Changing a nanobody against a bacterial 2Fe-2S ferredoxin-type domain-containing protein

Target sequence: MLVKSEGTNSQIEVIVDGDSHHFELAENGDTILDAAIAIDADVPFACKGGVCCACKAKVMEGSVKMDVNYALDEDEVEEGYILTCQSHPTSDKVVIDFDEI

Starting nanobody, numbered sequentially like the target: EVQLVESGGGLVQAGGSLRLSCAASGFTFMGRGVTWYRQAPGKEREWVAAIRNDGSEKYADSVKGRFTISRDNSKNTVYLQMNSLKPEDTAVYYCNVIYGDEDLIISIYWGQGTQVTVSS

Folding the sequences together gives this model.
């Protein structure tokens, strides 16, 4: 039984290499990157620490919270880029696009 | 509450012009970047143009020289002037605003879209 509270699952769509991948992810669960890797989406990454741009992707729908951001500048954030290795969903539906780099 | 409303779409012959508007309520465009996207039937949503807080403009190669984005902060509205329209510009046009804060939360707000149809 789900309790209406922090950690309600979000519906995530990840687009990479022209393919869509769908999964559920709680706000207080794994990062979007780790969840995508767990379902075998071929998503790019390197440091997972928020200090490089390898896991950069664009939010196309919904909202996302990053734990830290040491790699994206203000211009990139204003265009909707996030570090998926630091990102958690904060809306019911979130669409992330790795091909819009 | 944040709300974006696009308007200005319609049917136009190739070579014609349209001006789209994106009016915001519940927040101000001042201090925020605004982006136009479009989506044709059976295709993925395509980035078209953006205007940043500092007034700088960016355009997709497919629309450079034909489309102009502008902002009127007194009306809390962003415009997309579309000239020399081609049938391949036919799409539903959406504006969005990306609302990020110091808590590292990135939120995307979209309008409902306005249909642009360019006939040959």
């Amino acid at each position: 039984m789900l309790v209406k509270s922090e950690g309600t699952n979000s519906q995530i769509e990840v687009i990479v290499d022209g393919d869509s991948h769908h999964f559920e992810l709680a706000e207080n669960g794994d990062t979007i990157l780790d969840a995508a890797i767990a379902i075998d989406a071929d998503v790019p990454f390197a440091c997972k620490g928020g200090v490089c741009c390898a896991c950069k992707a664009k939010v196309m729908e919904g909202s996302v919270k990053m734990d830290v951001n040491y790699a994206l500048d203000e211009d990139e954030v204003e265009e909707g880029y996030i570090l998926t290795c630091q990102s958690h969903p904060t809306s019911d539906k979130v669409v992330i696009d790795f091909d819009e780099i | 509450e944040v709300q974006l409303v696009e308007s200005g779409g319609g049917l136009v012959q190739a070579g014609g012009s349209l001006r789209l508007s994106c009016a915001a309520s519940g927040f101000t465009f001042m201090g925020r970047g605004v982006t136009w996207y479009r989506q044709a039937p059976g295709k993925e949503r395509e980035w078209v143009a953006a205007i940043r807080n500092d007034g700088s403009e960016k355009y997709a190669d497919s629309v450079k020289g034909r489309f102009t984005i502008s902002r009127d902060n007194s009306k809390n509205t962003v415009y997309l002037q579309m000239n020399s329209l081609k049938p391949e510009d036919t799409a539903v046009y959406y504006c969005n605003v990306i609302y990020g804060d110091e808590d590292l939360i990135i939120s995307i707000y979209w309008g409902q879209g306005t249909q642009v149809t360019v006939s040959s």

All structures and outcomes here are computed, and none has been checked by experiment.

Problem: The starting design, our first baseline, has no reliable pose and so no assignable contacts. What does L104Y in CDR3 do?

Solution: The mutant comes out behind in the prediction and is dropped. It also lacks a reliable pose, so contacts offer no explanation.

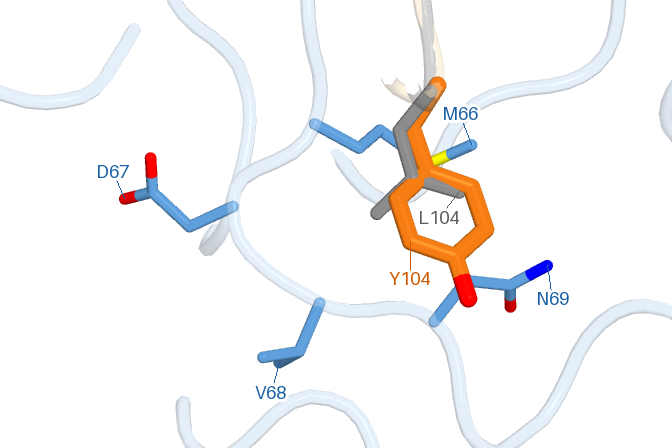
L104Y near target M66, D67, V68 and N69, with the old side chain gray, the new one orange and target residues blue. Dashes in these pictures mark polar contacts in a single prediction; some don't hold up in repeat predictions, and the text doesn't count them.

Problem: What happens when I106V and I108A shorten these CDR3 isoleucines, which have no known contacts?

Solution: The calculation favors the pair, which enters the baseline. A confident pose appears: V106 rests against target V59, G80 and I82, and A108 against target V59, M60 and E61. Their backbones hydrogen-bond to those of target V64 and G62, respectively. Smaller side chains may let the chains approach and pair, though neither change can be credited alone.

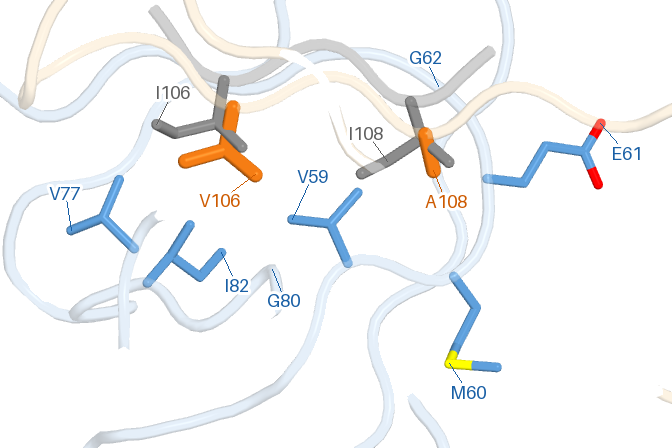
I106V and I108A with target V59 to G62, V77, G80 and I82.

Problem: E57 in CDR2 has no lasting target contact. Does E57T matter?

Solution: It is predicted to be harmless, and the baseline stays. T57 is also out of contact, which probably explains why the lost charge matters little.

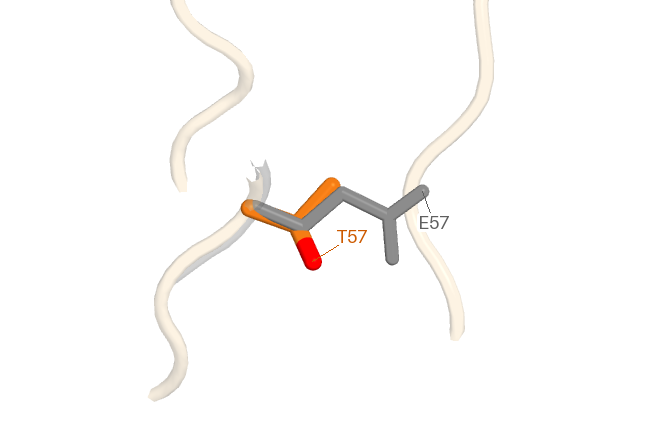
E57T, with the old binder laid onto the new pose and no target residue close enough to draw.

Problem: In CDR3, N96 makes no steady contact, while A108 lies against target V59, M60 and E61. How do N96F and A108Y fare together?

Solution: The mutant falls far behind in the prediction and is discarded. No dependable pose remains. A tyrosine may be too bulky where the backbones meet, but F96 could also be responsible.

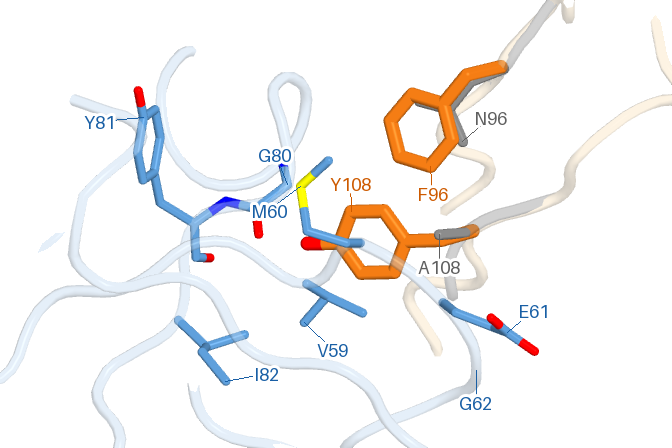
A108Y and N96F laid onto the earlier design's pose, with target V59 to G62 and G80 to I82.

Problem: I105 in CDR3 leans on target K65. What is the effect of I105Y?

Solution: Predicted affinity hardly moves, and I105 stays. The tyrosine also leans on K65, suggesting that either side chain can cover the lysine's hydrocarbon stem.

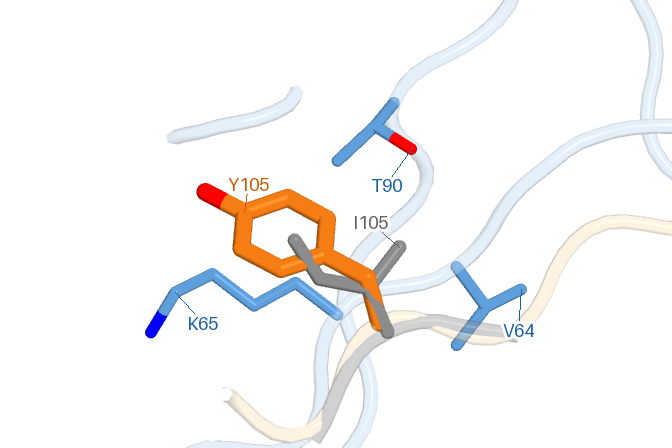
I105Y with target V64, K65 and T90.

Problem: S107 in CDR3 touches and hydrogen-bonds to target S63. What follows from S107E?

Solution: The predicted effect is neutral, so serine remains. E107 gives up that bond, touches target M1, L2 and S63, and bonds to the L2 backbone. Binder Y109 gains a bond to the M1 backbone, while A108 loses target V59. These gains and losses may cancel.

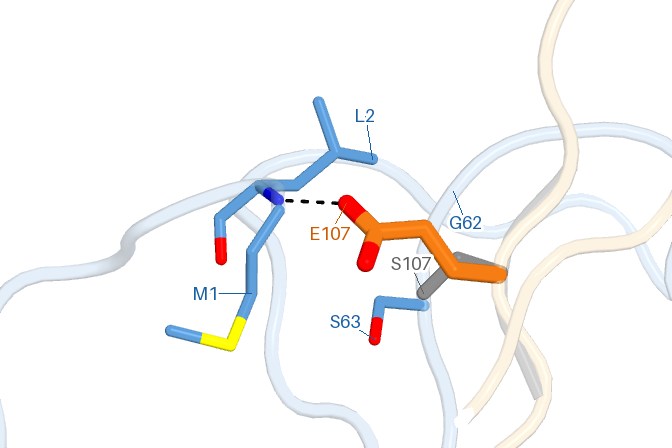
S107E with target M1, L2, G62 and S63.

Problem: L104 now touches target M66 and V68 and pairs its backbone with M66. How does its isomer do in L104I?

Solution: The calculation disfavors it, and leucine stays. The pose becomes uncertain. Since tyrosine also did worse, leucine's shape may matter more than hydrophobicity alone.

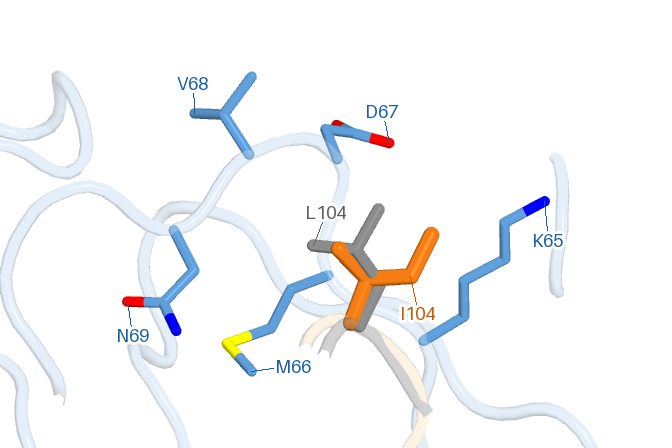
L104I with target K65 to N69.

Problem: G33 in CDR1 has no steady target contact. What does G33Y do?

Solution: This change is predicted to be helpful and joins the baseline. The ring lies against target E79, probably adding contact surface that glycine cannot supply.

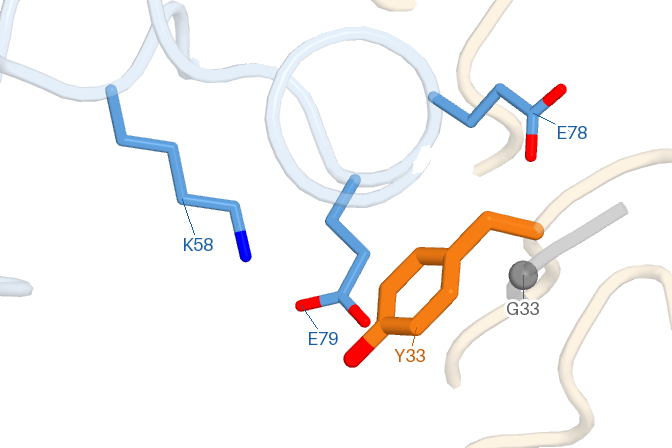
G33Y with target K58, E78 and E79.

Problem: N53 in CDR2 hydrogen-bonds to target E78, and G100 in CDR3 just grazes target V77. What about N53R with G100V?

Solution: Predicted affinity increases, and both are carried forward. R53 forms salt bridges with target E74 and E78, and V100 sits against target V77 and E78. Binder K58 gains a salt bridge to target E79, and binder Y37 and Y109 gain hydrogen bonds, although L104 leaves target V68 and S107 loses its bond to target S63. Positive charge plausibly suits this acidic helix, but the changes are not tested separately.

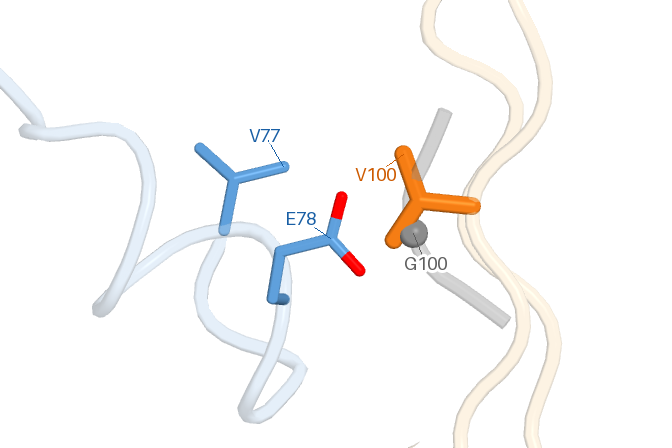
G100V with target V77 and E78.

Problem: With V100 resting on target V77 and E78, what does V100S do?

Solution: The mutant comes out ahead in the prediction and becomes the baseline. Serine only brushes those residues, but L104 regains target V68 and S107 its bond to target S63. Valine may have crowded the loop, so less contact here could allow a better fit elsewhere.

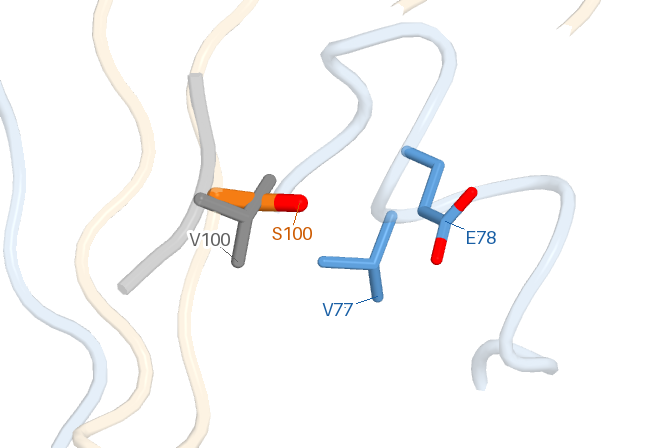
V100S with target V77 and E78.

Problem: I105 touches target K65, and V106 touches target V59, G80 and I82. What if I105W and V106L enlarge both?

Solution: The predicted effect is negative, and neither is kept. W105 additionally reaches target T90, while L106 trades target V59 for V77. The bond from S107 to target S63 and the contact of Y109 with target M1 disappear. Leucine may fit less snugly than valine, though tryptophan could share the blame.

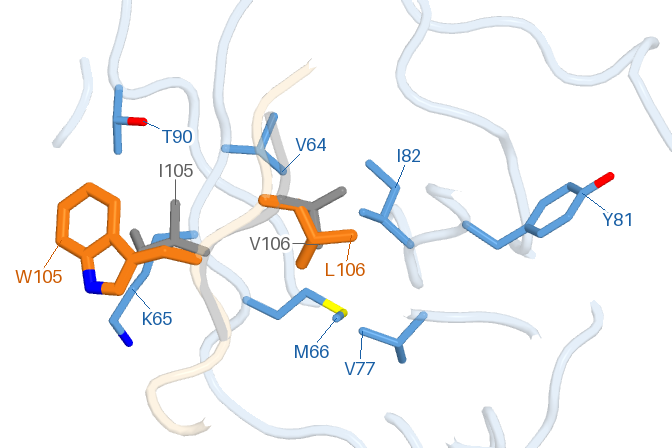
V106L and I105W with target V64, K65, M66, V77, Y81, I82 and T90.

Problem: G31 in CDR1 has no steady contact, and S107 hydrogen-bonds to target S63. How do G31L and S107Y fare?

Solution: The prediction is about level, leaving the baseline in place. L31 stays out of contact, and Y107 touches S63 without the bond. Among other shifts, binder R52 gains a salt bridge to target D75 as R53 loses one to target E74. Position 107 again appears tolerant.

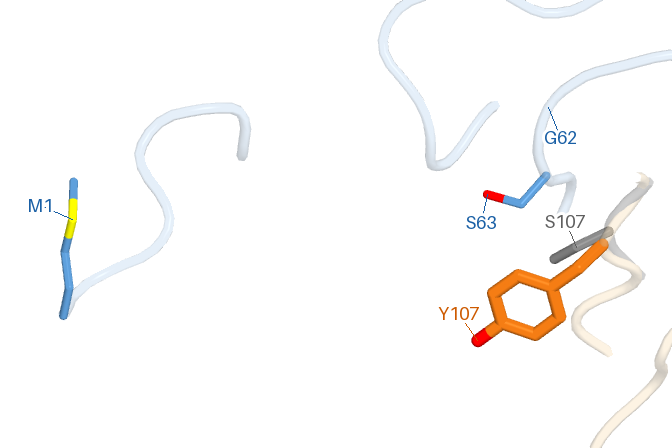
S107Y with target M1, G62 and S63.

Problem: I105 touches target K65, while A108 touches target V59 and M60. What comes of trimming them with I105V and A108G?

Solution: Predicted affinity decreases, so the pair is dropped. V105 still touches K65. G108 keeps the backbone bond to target G62 but loses V59 and M60, and binder Y109 leaves target M1. The missing methyl group is a likely cause, although it is not isolated.

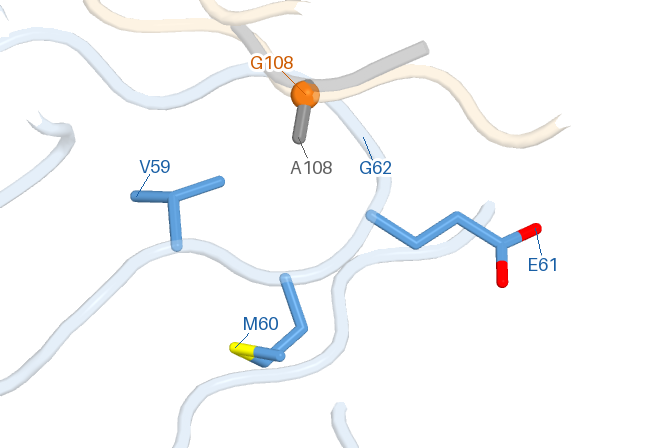
A108G with target V59, M60, E61 and G62.

Problem: Y109 in CDR3 lies against target M1. What does Y109L do?

Solution: The calculation strongly disfavors it, and tyrosine stays. Leucine still touches M1, and binder A108 and W110 even gain contact with target E61. The contacts do not explain so large a drop.

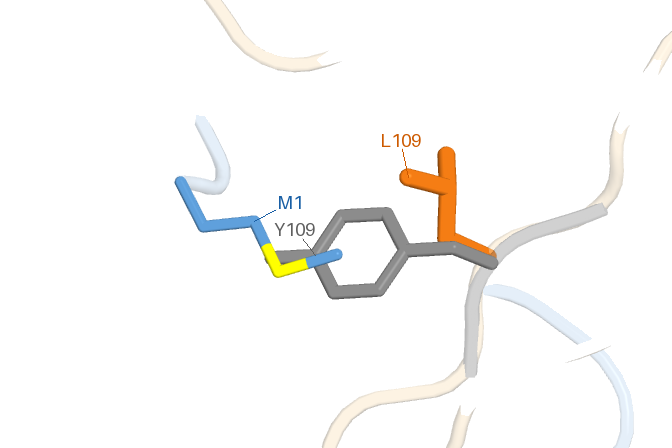
Y109L with target M1.

Problem: A108 sits on target V59 and M60, its backbone bonded to target G62. What is the effect of A108D?

Solution: It is predicted to be very harmful and is not adopted. The mutant has no trustworthy pose. Aspartate probably brings too much bulk and charge to a tight, nonpolar spot beside target E61.

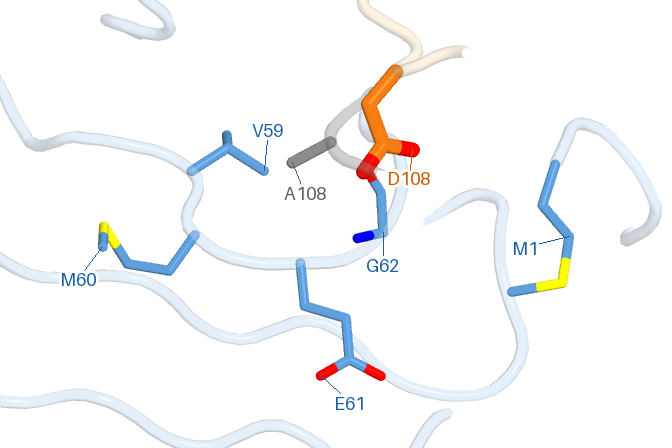
A108D with target M1 and V59 to G62.

Problem: S100 brushes target V77 and E78, and V106 rests on target V59, G80 and I82. How do S100D and V106H fare?

Solution: The mutant comes out far behind in the prediction and is set aside. D100 grazes only V77. H106 bonds to the V77 backbone but loses V59, and binder R53, D103 and Y109 lose links to target E74, K65 and M1, respectively. Aspartate may be repelled by the acidic helix, histidine may suit its nonpolar site poorly, or both.

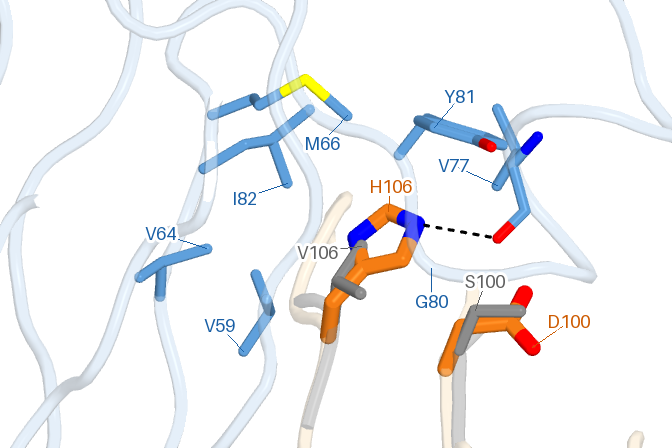
V106H and S100D with target V59, V64, M66, V77 and G80 to I82.

Problem: R52 in CDR2 forms a salt bridge with target E79. What happens with R52A?

Solution: The calculation is indifferent, and arginine is retained. A52 makes no steady contact, L104 gains target N69, and W110 loses target M60. The bridge seems dispensable, perhaps because binder K58 also pairs with E79.

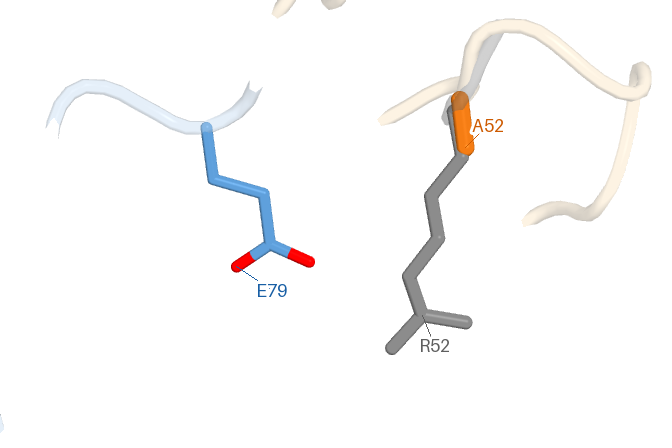
R52A with target E79.

The best design is the baseline reached with V100S. It carries G33Y, N53R, G100S, I106V and I108A, has a confident modelled interface, and is far ahead of the start in the prediction.

Final sequence: EVQLVESGGGLVQAGGSLRLSCAASGFTFMGRYVTWYRQAPGKEREWVAAIRRDGSEKYADSVKGRFTISRDNSKNTVYLQMNSLKPEDTAVYYCNVIYSDEDLIVSAYWGQGTQVTVSS

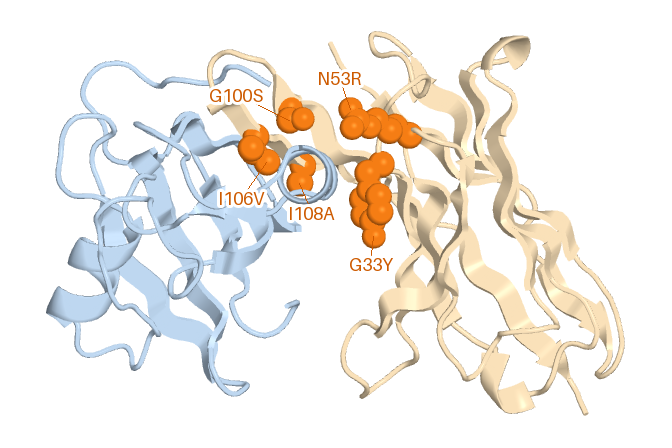
The final complex, with the target pale blue, the binder pale orange and side chains that differ from the start as orange spheres.

The predictions favor a CDR3 that runs along the target's strand, with the backbones of binder 104, 106 and 108 bonded to target M66, V64 and G62. The preferred side chains are leucine at 104, a compact valine at 106 and alanine at 108. Tyrosine is strongly preferred over leucine at 109, whereas 107 is permissive and 105 accepts isoleucine or tyrosine.

Facing the target's acidic E74, E78 and E79, the predictions favor tyrosine at binder 33, a small, neutral serine at 100 and, probably, arginine at 53. They argue against reshaping L104 or placing aspartate at 108. With less certainty, because those changes came in pairs, they also disfavor bulk at 106 or 108, glycine at 108 and negative charge at 100.